How can a nanobody cover a patch of greasy side chains while also satisfying the polar backbone groups exposed in the loops around it? That is the problem posed by this site on magnesium chelatase subunit ChlI from Bacillaceae. Every verdict on binding here, like every structure, comes from computation rather than measurement.

The target sequence is: MSAKVTCIGLKGLDGYRVQVEAEVTEGVESMVVVGLPDASVKESKERVSAAVRNLGFSLVDQKVVNLSPGEQKKNGPLFDPAIALGVLKSGGFLKGEIPENTAYIGAVSLDGSVIPVEGMTAAVLAAGRLGIERLFLPFDPDVPDISVRGLELVYISHI

The starting nanobody is: ELQLVESGGGLVQAGGSLTVSCAASGFTISDYVMGWSRQAPGKERELVAGINIKDRTYYADTVKGRFTISRDNAKNTLYLQMNSLKPEDTAMYYCARYDIEGLLKGPKVYWGQGTQVTVSG

A model of the two together, with the target as the first chain:
């Protein structure tokens, strides 16, 4: 059963919606990311795989992650927590449903910590323009306090 | 209130079999990742078996093929069937519930008090 998680990609200062769709099935351990990922996004699979393994279960699963829309090139390392959440949900590790109108951004370190990346301010502003109601992101002390109408910021620190 | 109560441990001869149970209360066992860990004297606690929300099962290499994790959702009870027991399986066996929140904080583990399994010979 697949899981869908919203993330925000950046092209310069312009943010765009990305849907991360993850499906986990029994098979040879692997993760494949599709939907025009760049090299940085392809590295996300290594970080996310390590972080999920660090949770204490060895998963021997085939993981397919699609980043839509398929024609949009995806750049930068903003997708890690969304990929991790989708993999964990589809893999049977998370209780409950992923809320609608939410988005998840940041990078994931090998130990599962969620850390800020370049462009956090632009991503927050883009979330507001994209109609996202709740944005899950790492705390970044270098980002000014930003209040965006209709947008709740929820800080995350670990997957 | 959350409770995990293990039972069914005891003394068994090498090559024998034993089933330990974990009665859960305060939550629905099928909604969570559950597992069994063991701790021998002077050693660190190790995960031996797990079962996730989709009933996928996981086993440590040292017990694979000999141990089977299962649950009975009607009784809200987790089981570990242990076959072909060896003296090195001697340990306190703990039932665990894993909360993998994925949004706000890292994973939490809730432990039972344990049941002793002793394999002689």
């Amino acid at each position: 059963m697949s899981a869908k998680v919203t993330c925000i990609g950046l092209k310069g200062l312009d943010g765009y919606r990305v849907q991360v769709e993850a499906e986990v099935t029994e098979g040879v351990e692997s993760m494949v990311v599709v939907g025009l990922p760049d090299a940085s996004v392809k590295e996300s699979k290594e970080r996310v795989s390590a972080a999920v393994r660090n949770l204490g279960f060895s998963l021997v699963d085939q993981k397919v992650v699609n980043l839509s829309p398929g024609e949009q090139k995806k750049n930068g390392p903003l997708f890690d927590p969304a990929i991790a959440l989708g993999v964990l949900k589809s893999g049977g590790f998370l209780k409950g449903e992923i809320p609608e109108n939410t988005a998840y951004i940041g990078a994931v370190s090998l130990d599962g910590s969620v850390i800020p990346v370049e462009g956090m301010t632009a991503a927050v502003l883009a979330a507001g323009r994209l109609g996202i109601e709740r944005l899950f992101l790492p705390f970044d002390p270098d980002v000014p306090d930003i209040s965006v109408r209709g947008l709740e910021l929820v800080y995350i620190s670990h997957i | 209130e959350l409770q995990l109560v293990e039972s069914g441990g005891g003394l068994v001869q090498a090559g024998g079999s034993l089933t330990v149970s974990c009665a859960a209360s305060g939550f629905t066992i099928s909604d969570y990742v559950m597992g069994w860990s063991r701790q021998a004297p002077g050693k660190e606690r190790e995960l031996v078996a797990g079962i996730n929300i989709k009933d996928r099962t996981y086993y440590a290499d040292t017990v694979k093929g000999r141990f089977t994790i299962s649950r009975d959702n009607a009784k809200n009870t987790l089981y570990l069937q242990m076959n072909s027991l060896k003296p090195e399986d001697t340990a306190m066996y703990y039932c665990a519930r894993y909360d993998i929140e994925g949004l706000l904080k890292g994973p939490k583990v809730y432990w039972g008090q344990g049941t002793q399994v002793t394999v002689s010979g």

Numbering runs sequentially along each chain, without an antibody scheme. At the start, the binder's CDR2 lies along target residues S90 to L94, and its V33, Y58 and Y98 gather around target F57. CDR3 also reaches target L55 and Y104.

Q: Would you expect I100L, E101D and G102A, all in CDR3, to destabilise the complex?

A: No, the complex is predicted to be more stable. Binder L100 keeps target F93 and exchanges L94 for L55, while D101 only grazes the surface. A102 rests against target L85, which glycine merely brushes, and its backbone hydrogen-bonds to target Y104. The added methyl plausibly suits this nonpolar spot, but no single mutation can take the credit. All three are carried forward.

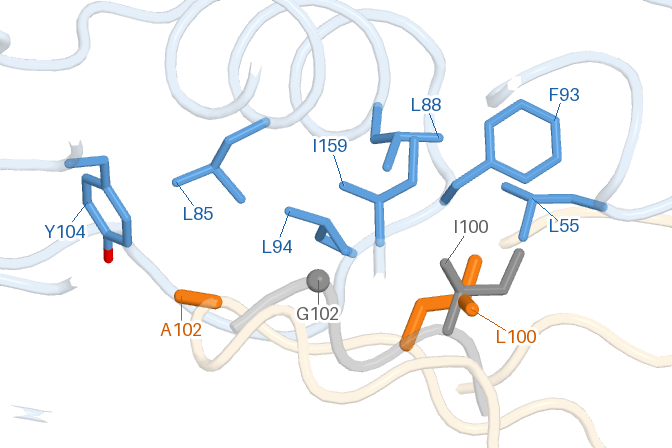
I100L and G102A near target L55, L85, F93 and Y104, with old side chains gray, new ones orange and target residues blue. In every panel, a dashed line is a polar contact in that particular model; the description keeps to bonds found in a majority of the models.

Q: Are N52Q in CDR2 and D101F and A102V in CDR3 bad news for binding?

A: Yes, very bad news in the prediction, which finds no reliable placement for this candidate. In the best design so far, N52 hydrogen-bonds to the backbone of target G91, and A102 sits against target L85. All three replacements are larger, so crowding is a possible cause. They are dropped.

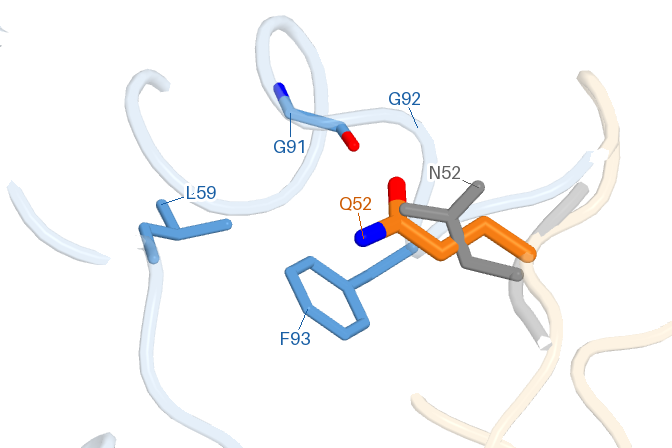
N52Q beside target G91, G92 and F93.

Q: After R56Y in CDR2 and L103V and L104H in CDR3, does binding go down?

A: Yes, predicted binding falls sharply, leaving no trustworthy pose. Beforehand, binder R56 forms a salt bridge with target E26, L103 touches target F136, and L104 nestles among target Y104, I156 and I159. Removing the charge or making position 104 polar could each be costly. None is kept.

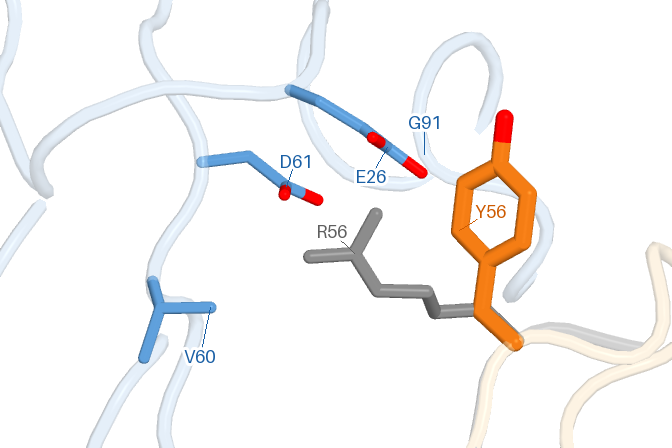
R56Y laid onto the earlier pose, near target E26 and D61.

Q: Would you expect L104R alone to destabilise the complex?

A: Yes, the modelled complex is less stable. Arginine only skims target I156, S157 and H158, losing leucine's packing and its backbone hydrogen bond to H158. Binder A102 also loses its hold, and new contacts from binder I53 and L103 do not compensate. A charged group seems ill suited to this hydrophobic patch, so leucine stays.

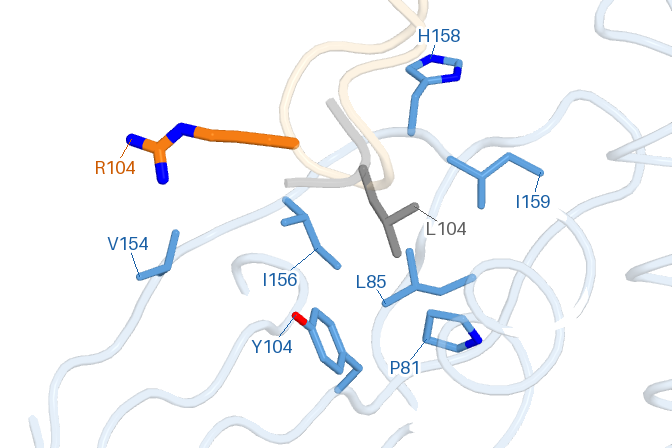
L104R among target L85, Y104, I156, H158 and I159.

Q: May I ask whether P107S, in CDR3, is bad news for binding?

A: It is predicted to be neither good nor bad. Proline leans on target L55, whereas serine only brushes L55 and I159. Binder L47 and L103 lose contacts too, suggesting that this packing contributes little. The best design so far keeps proline.

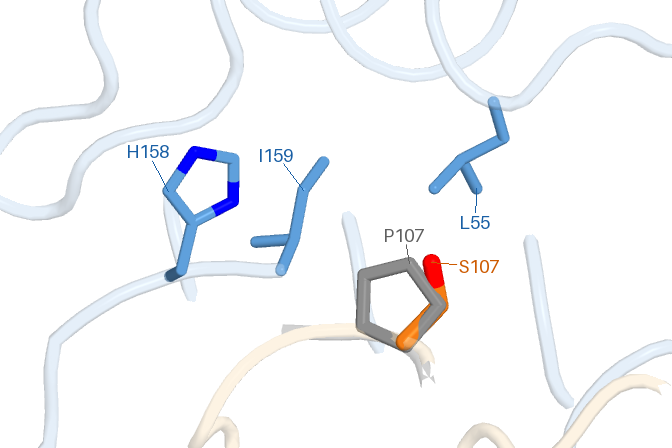
P107S near target L55, H158 and I159.

Q: With L104Y and G106S in CDR3, does binding go down?

A: Yes, computed binding drops. Tyrosine retains only target I156 from leucine's partners, and binder residues 104 to 106 lose their backbone hydrogen bonds to target H158. The ring may fit poorly, or serine may disfavor a backbone shape that glycine allows. Neither is kept.

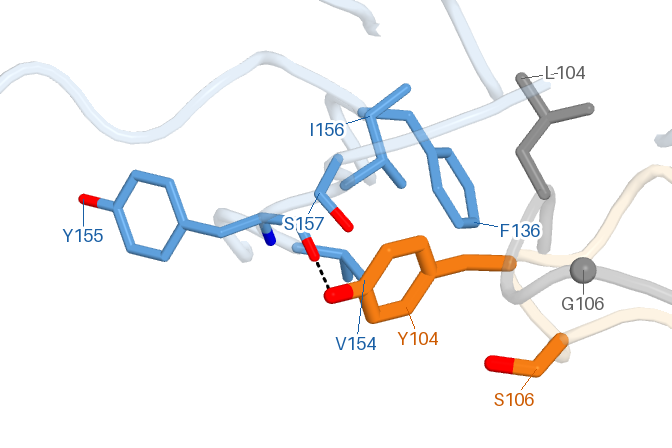
L104Y and G106S near target F136, Y155 and I156, with the old binder laid onto the new pose.

Q: Would you expect Y58L in CDR2, together with L104V, to destabilise the complex?

A: Yes, the predicted loss is large, and the candidate has no dependable pose. Binder Y58 otherwise covers target F57, S58 and L59. Both replacements are hydrophobic but smaller, which hints that greasiness without the matching shape is insufficient. Both are discarded.

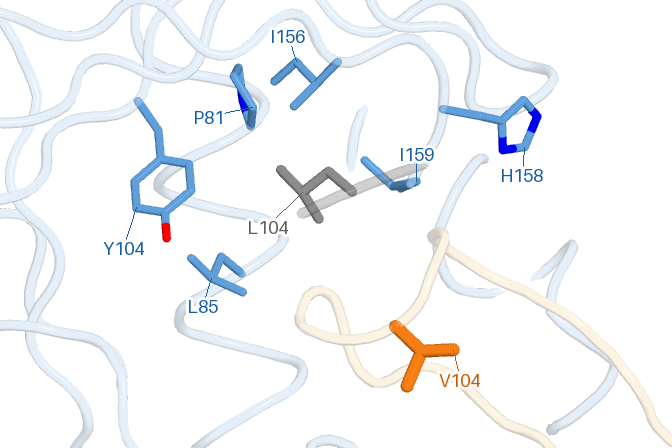
L104V laid onto the earlier pose, among target L85, Y104, I156 and I159.

Q: Is N52H, in CDR2, bad news for binding?

A: Yes, it is predicted to be very bad news, and the binder can no longer be placed with confidence. Asparagine fits against target G92 and F93 while hydrogen-bonding to the G91 backbone. A bulkier imidazole probably cannot reproduce that geometry. N52 stays.

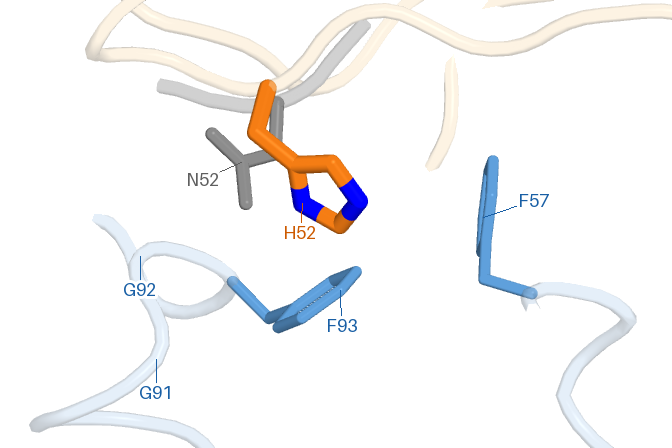
N52H laid onto the earlier pose, beside target F57, G91, G92 and F93.

Q: After N52S and L104V, does binding go down?

A: Yes, predicted binding drops steeply, with no credible pose to inspect. Serine may be too short to reach target G91, and valine too short to fill leucine's place by target I156 and I159. Their effects cannot be separated here, and neither is kept.

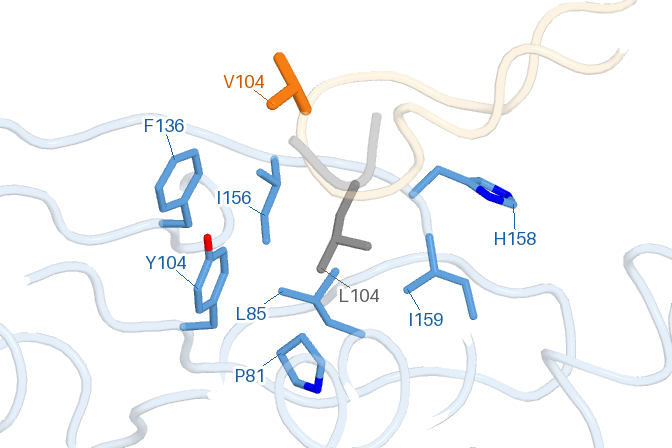
L104V near target L85, Y104, I156 and I159.

Q: Would you expect Y58H, in CDR2, to destabilise the complex?

A: Yes, computed stability falls. Histidine gives up tyrosine's packing across target F57, S58 and L59, keeping just a glancing contact with S58. Binder A102 also loses its hydrogen bond, although D31 gains contact with target K95. A smaller, more polar ring apparently covers this surface less well, so it is rejected.

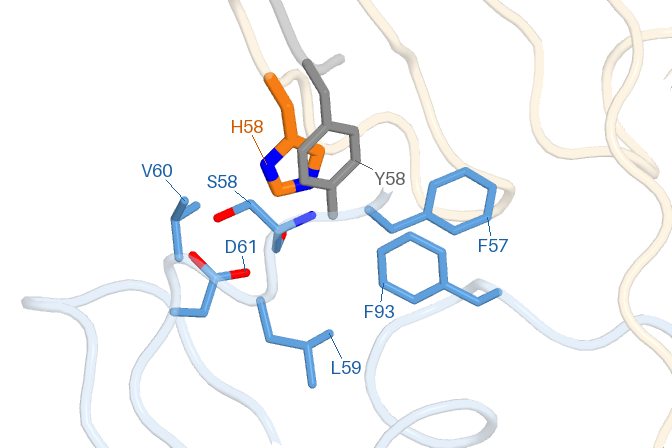
Y58H near target F57, S58, L59 and F93.

Q: May I ask whether V33W in CDR1, R56N in CDR2 and P107I in CDR3 are bad news?

A: Yes, predicted binding is far worse, and the pose is unresolved. Binder V33 sits against target F57 and F93, where tryptophan may lack room. Asparagine also cannot replace arginine's salt bridge to target E26, and isoleucine alters the residue facing target L55. The blame cannot be assigned, and all three are dropped.

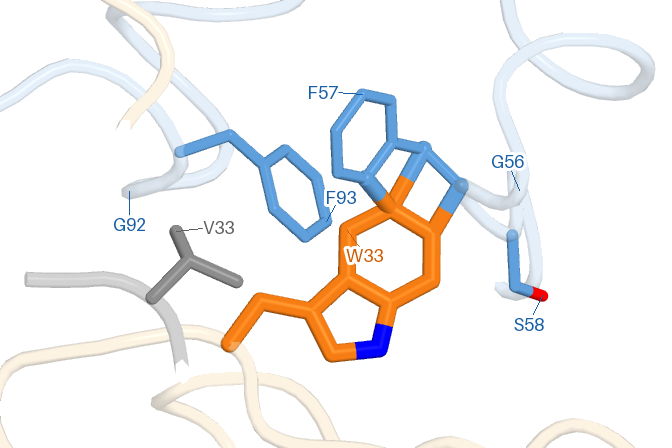
V33W beside target F57, G92 and F93.

Q: With I53H in CDR2 and P107T in CDR3, does binding go down?

A: Yes, by a wide margin in the prediction, and no convincing pose emerges. Binder I53 lies against target G92, L94 and K95 and shares a backbone hydrogen bond with G92. Since position 107 tolerates serine, the polar histidine is the likelier culprit, though this is not isolated. Neither is kept.

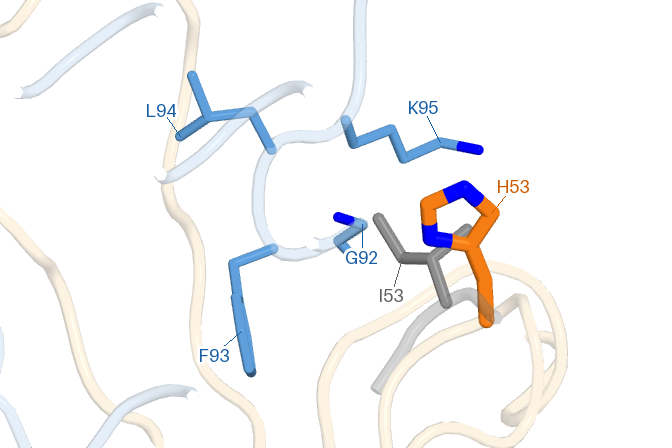
I53H beside target G92, F93, L94 and K95.

Q: Would you expect Y98F, in CDR3, to destabilise the complex?

A: Yes, the complex is predicted to weaken. Either ring contacts target F57, so the local packing does not explain it. Further along, binder A102 loses target L85 and Y104, and binder L104 loses its backbone bond to target H158, despite gains at binder D31 and L103. The hydroxyl may help shape CDR3, and tyrosine stays.

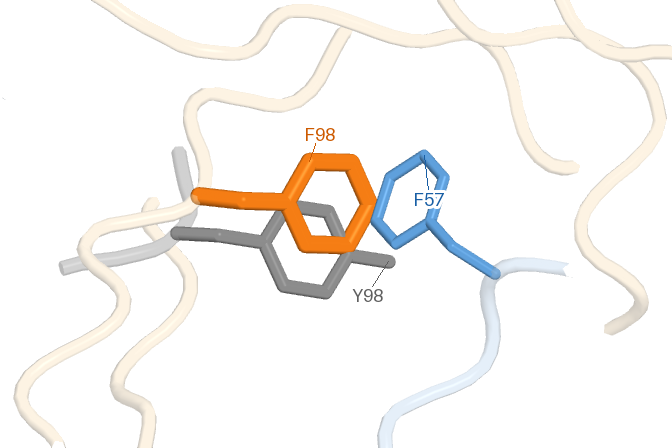
Y98F beside target F57.

Q: Are I53L in CDR2 and L103N in CDR3 bad news for binding?

A: No, the prediction brings good news. Binder L53 keeps the backbone bond to target G92 and the packing against G92 and L94, while releasing K95. N103 only grazes target F136, Y155 and I156, and binder L104 gains target L85. A polar residue at 103 might let its neighbour settle deeper, but either mutation could be responsible. Both join the best design so far.

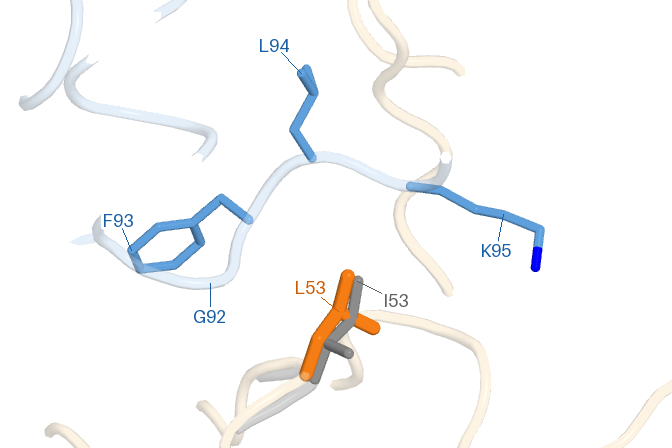
I53L beside target G92, F93, L94 and K95.

Q: After Y58F in CDR2, does binding go down?

A: No, predicted binding goes up instead. In the best design so far, tyrosine touches target L59 and F93, and phenylalanine adds F57. Binder R56 gains target L59 but loses its salt bridge to D61, while binder L47 leaves target F57. Removing the hydroxyl probably lets the ring sit better among nonpolar neighbours, consistent with the histidine result. F58 is carried forward.

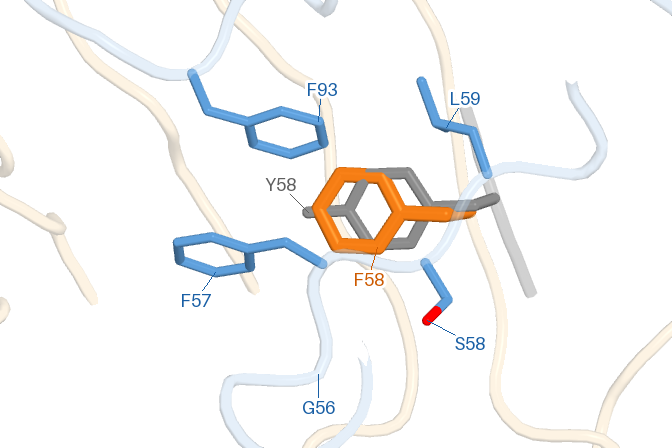
Y58F among target F57, L59 and F93.

Q: Would you expect L100I and A102G, which restore starting residues in CDR3, to destabilise the complex?

A: No, predicted stability stays about the same. Packing against target L85, L88 and L94 thins, but the binder's backbone hydrogen bonds to target K95 and Y104 survive, and binder R56 regains its salt bridge to target D61. These polar contacts may make the lost packing affordable. L100 and A102 are retained.

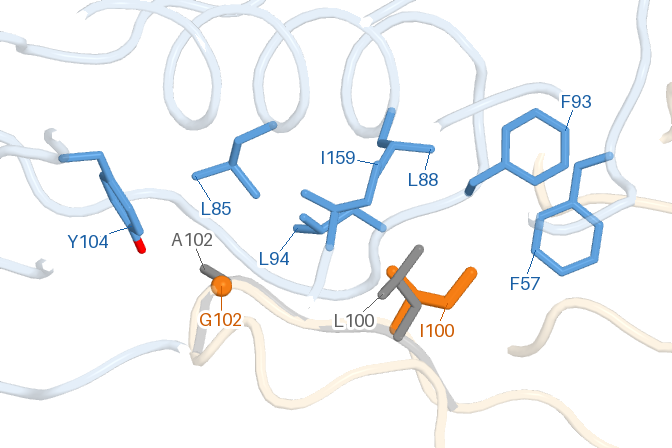
L100I and A102G near target F57, L85, L88, F93 and Y104.

The best design overall carries I53L, Y58F, I100L, E101D, G102A and L103N. It is predicted to bind far better than the start, with a confidently modelled interface.

Its sequence is: ELQLVESGGGLVQAGGSLTVSCAASGFTISDYVMGWSRQAPGKERELVAGINLKDRTFYADTVKGRFTISRDNAKNTLYLQMNSLKPEDTAMYYCARYDLDANLKGPKVYWGQGTQVTVSG

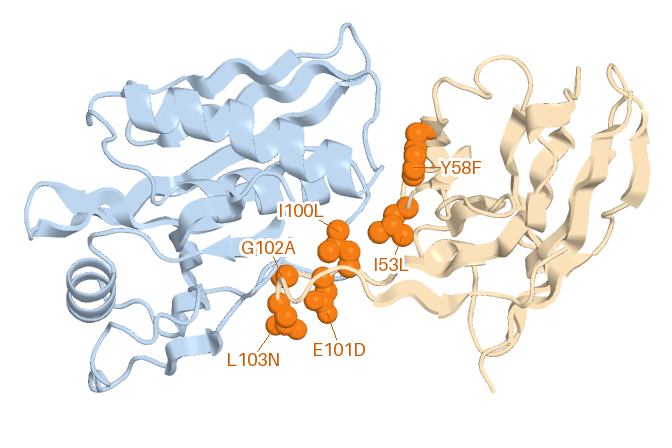
The whole final complex, with the target pale blue, the binder pale orange and side chains that differ from the start as orange spheres.

For this target, the predictions favor closely fitted hydrophobic side chains bordered by backbone hydrogen bonds. Around target F57 and F93, they favor a binder with a compact V33, phenylalanine at 58, tyrosine at 98 and leucine or isoleucine at 100. Along the target's G91 to L94 stretch, the preferred designs have asparagine at 52 and an aliphatic residue at 53, with binder R56 nearby pairing with target E26.

In CDR3, the predictions favor leucine at 104, set among target L85, Y104, I156 and I159, with the binder backbone through G106 bonded to target H158. Binder positions 103 and 107 can accept asparagine and serine respectively. The clearest things to avoid are histidine at 52 or 58, arginine at 104 and loss of the hydroxyl at 98. Every other tested replacement of N52 or L104 also accompanies weaker predicted binding, though only in combination with other mutations.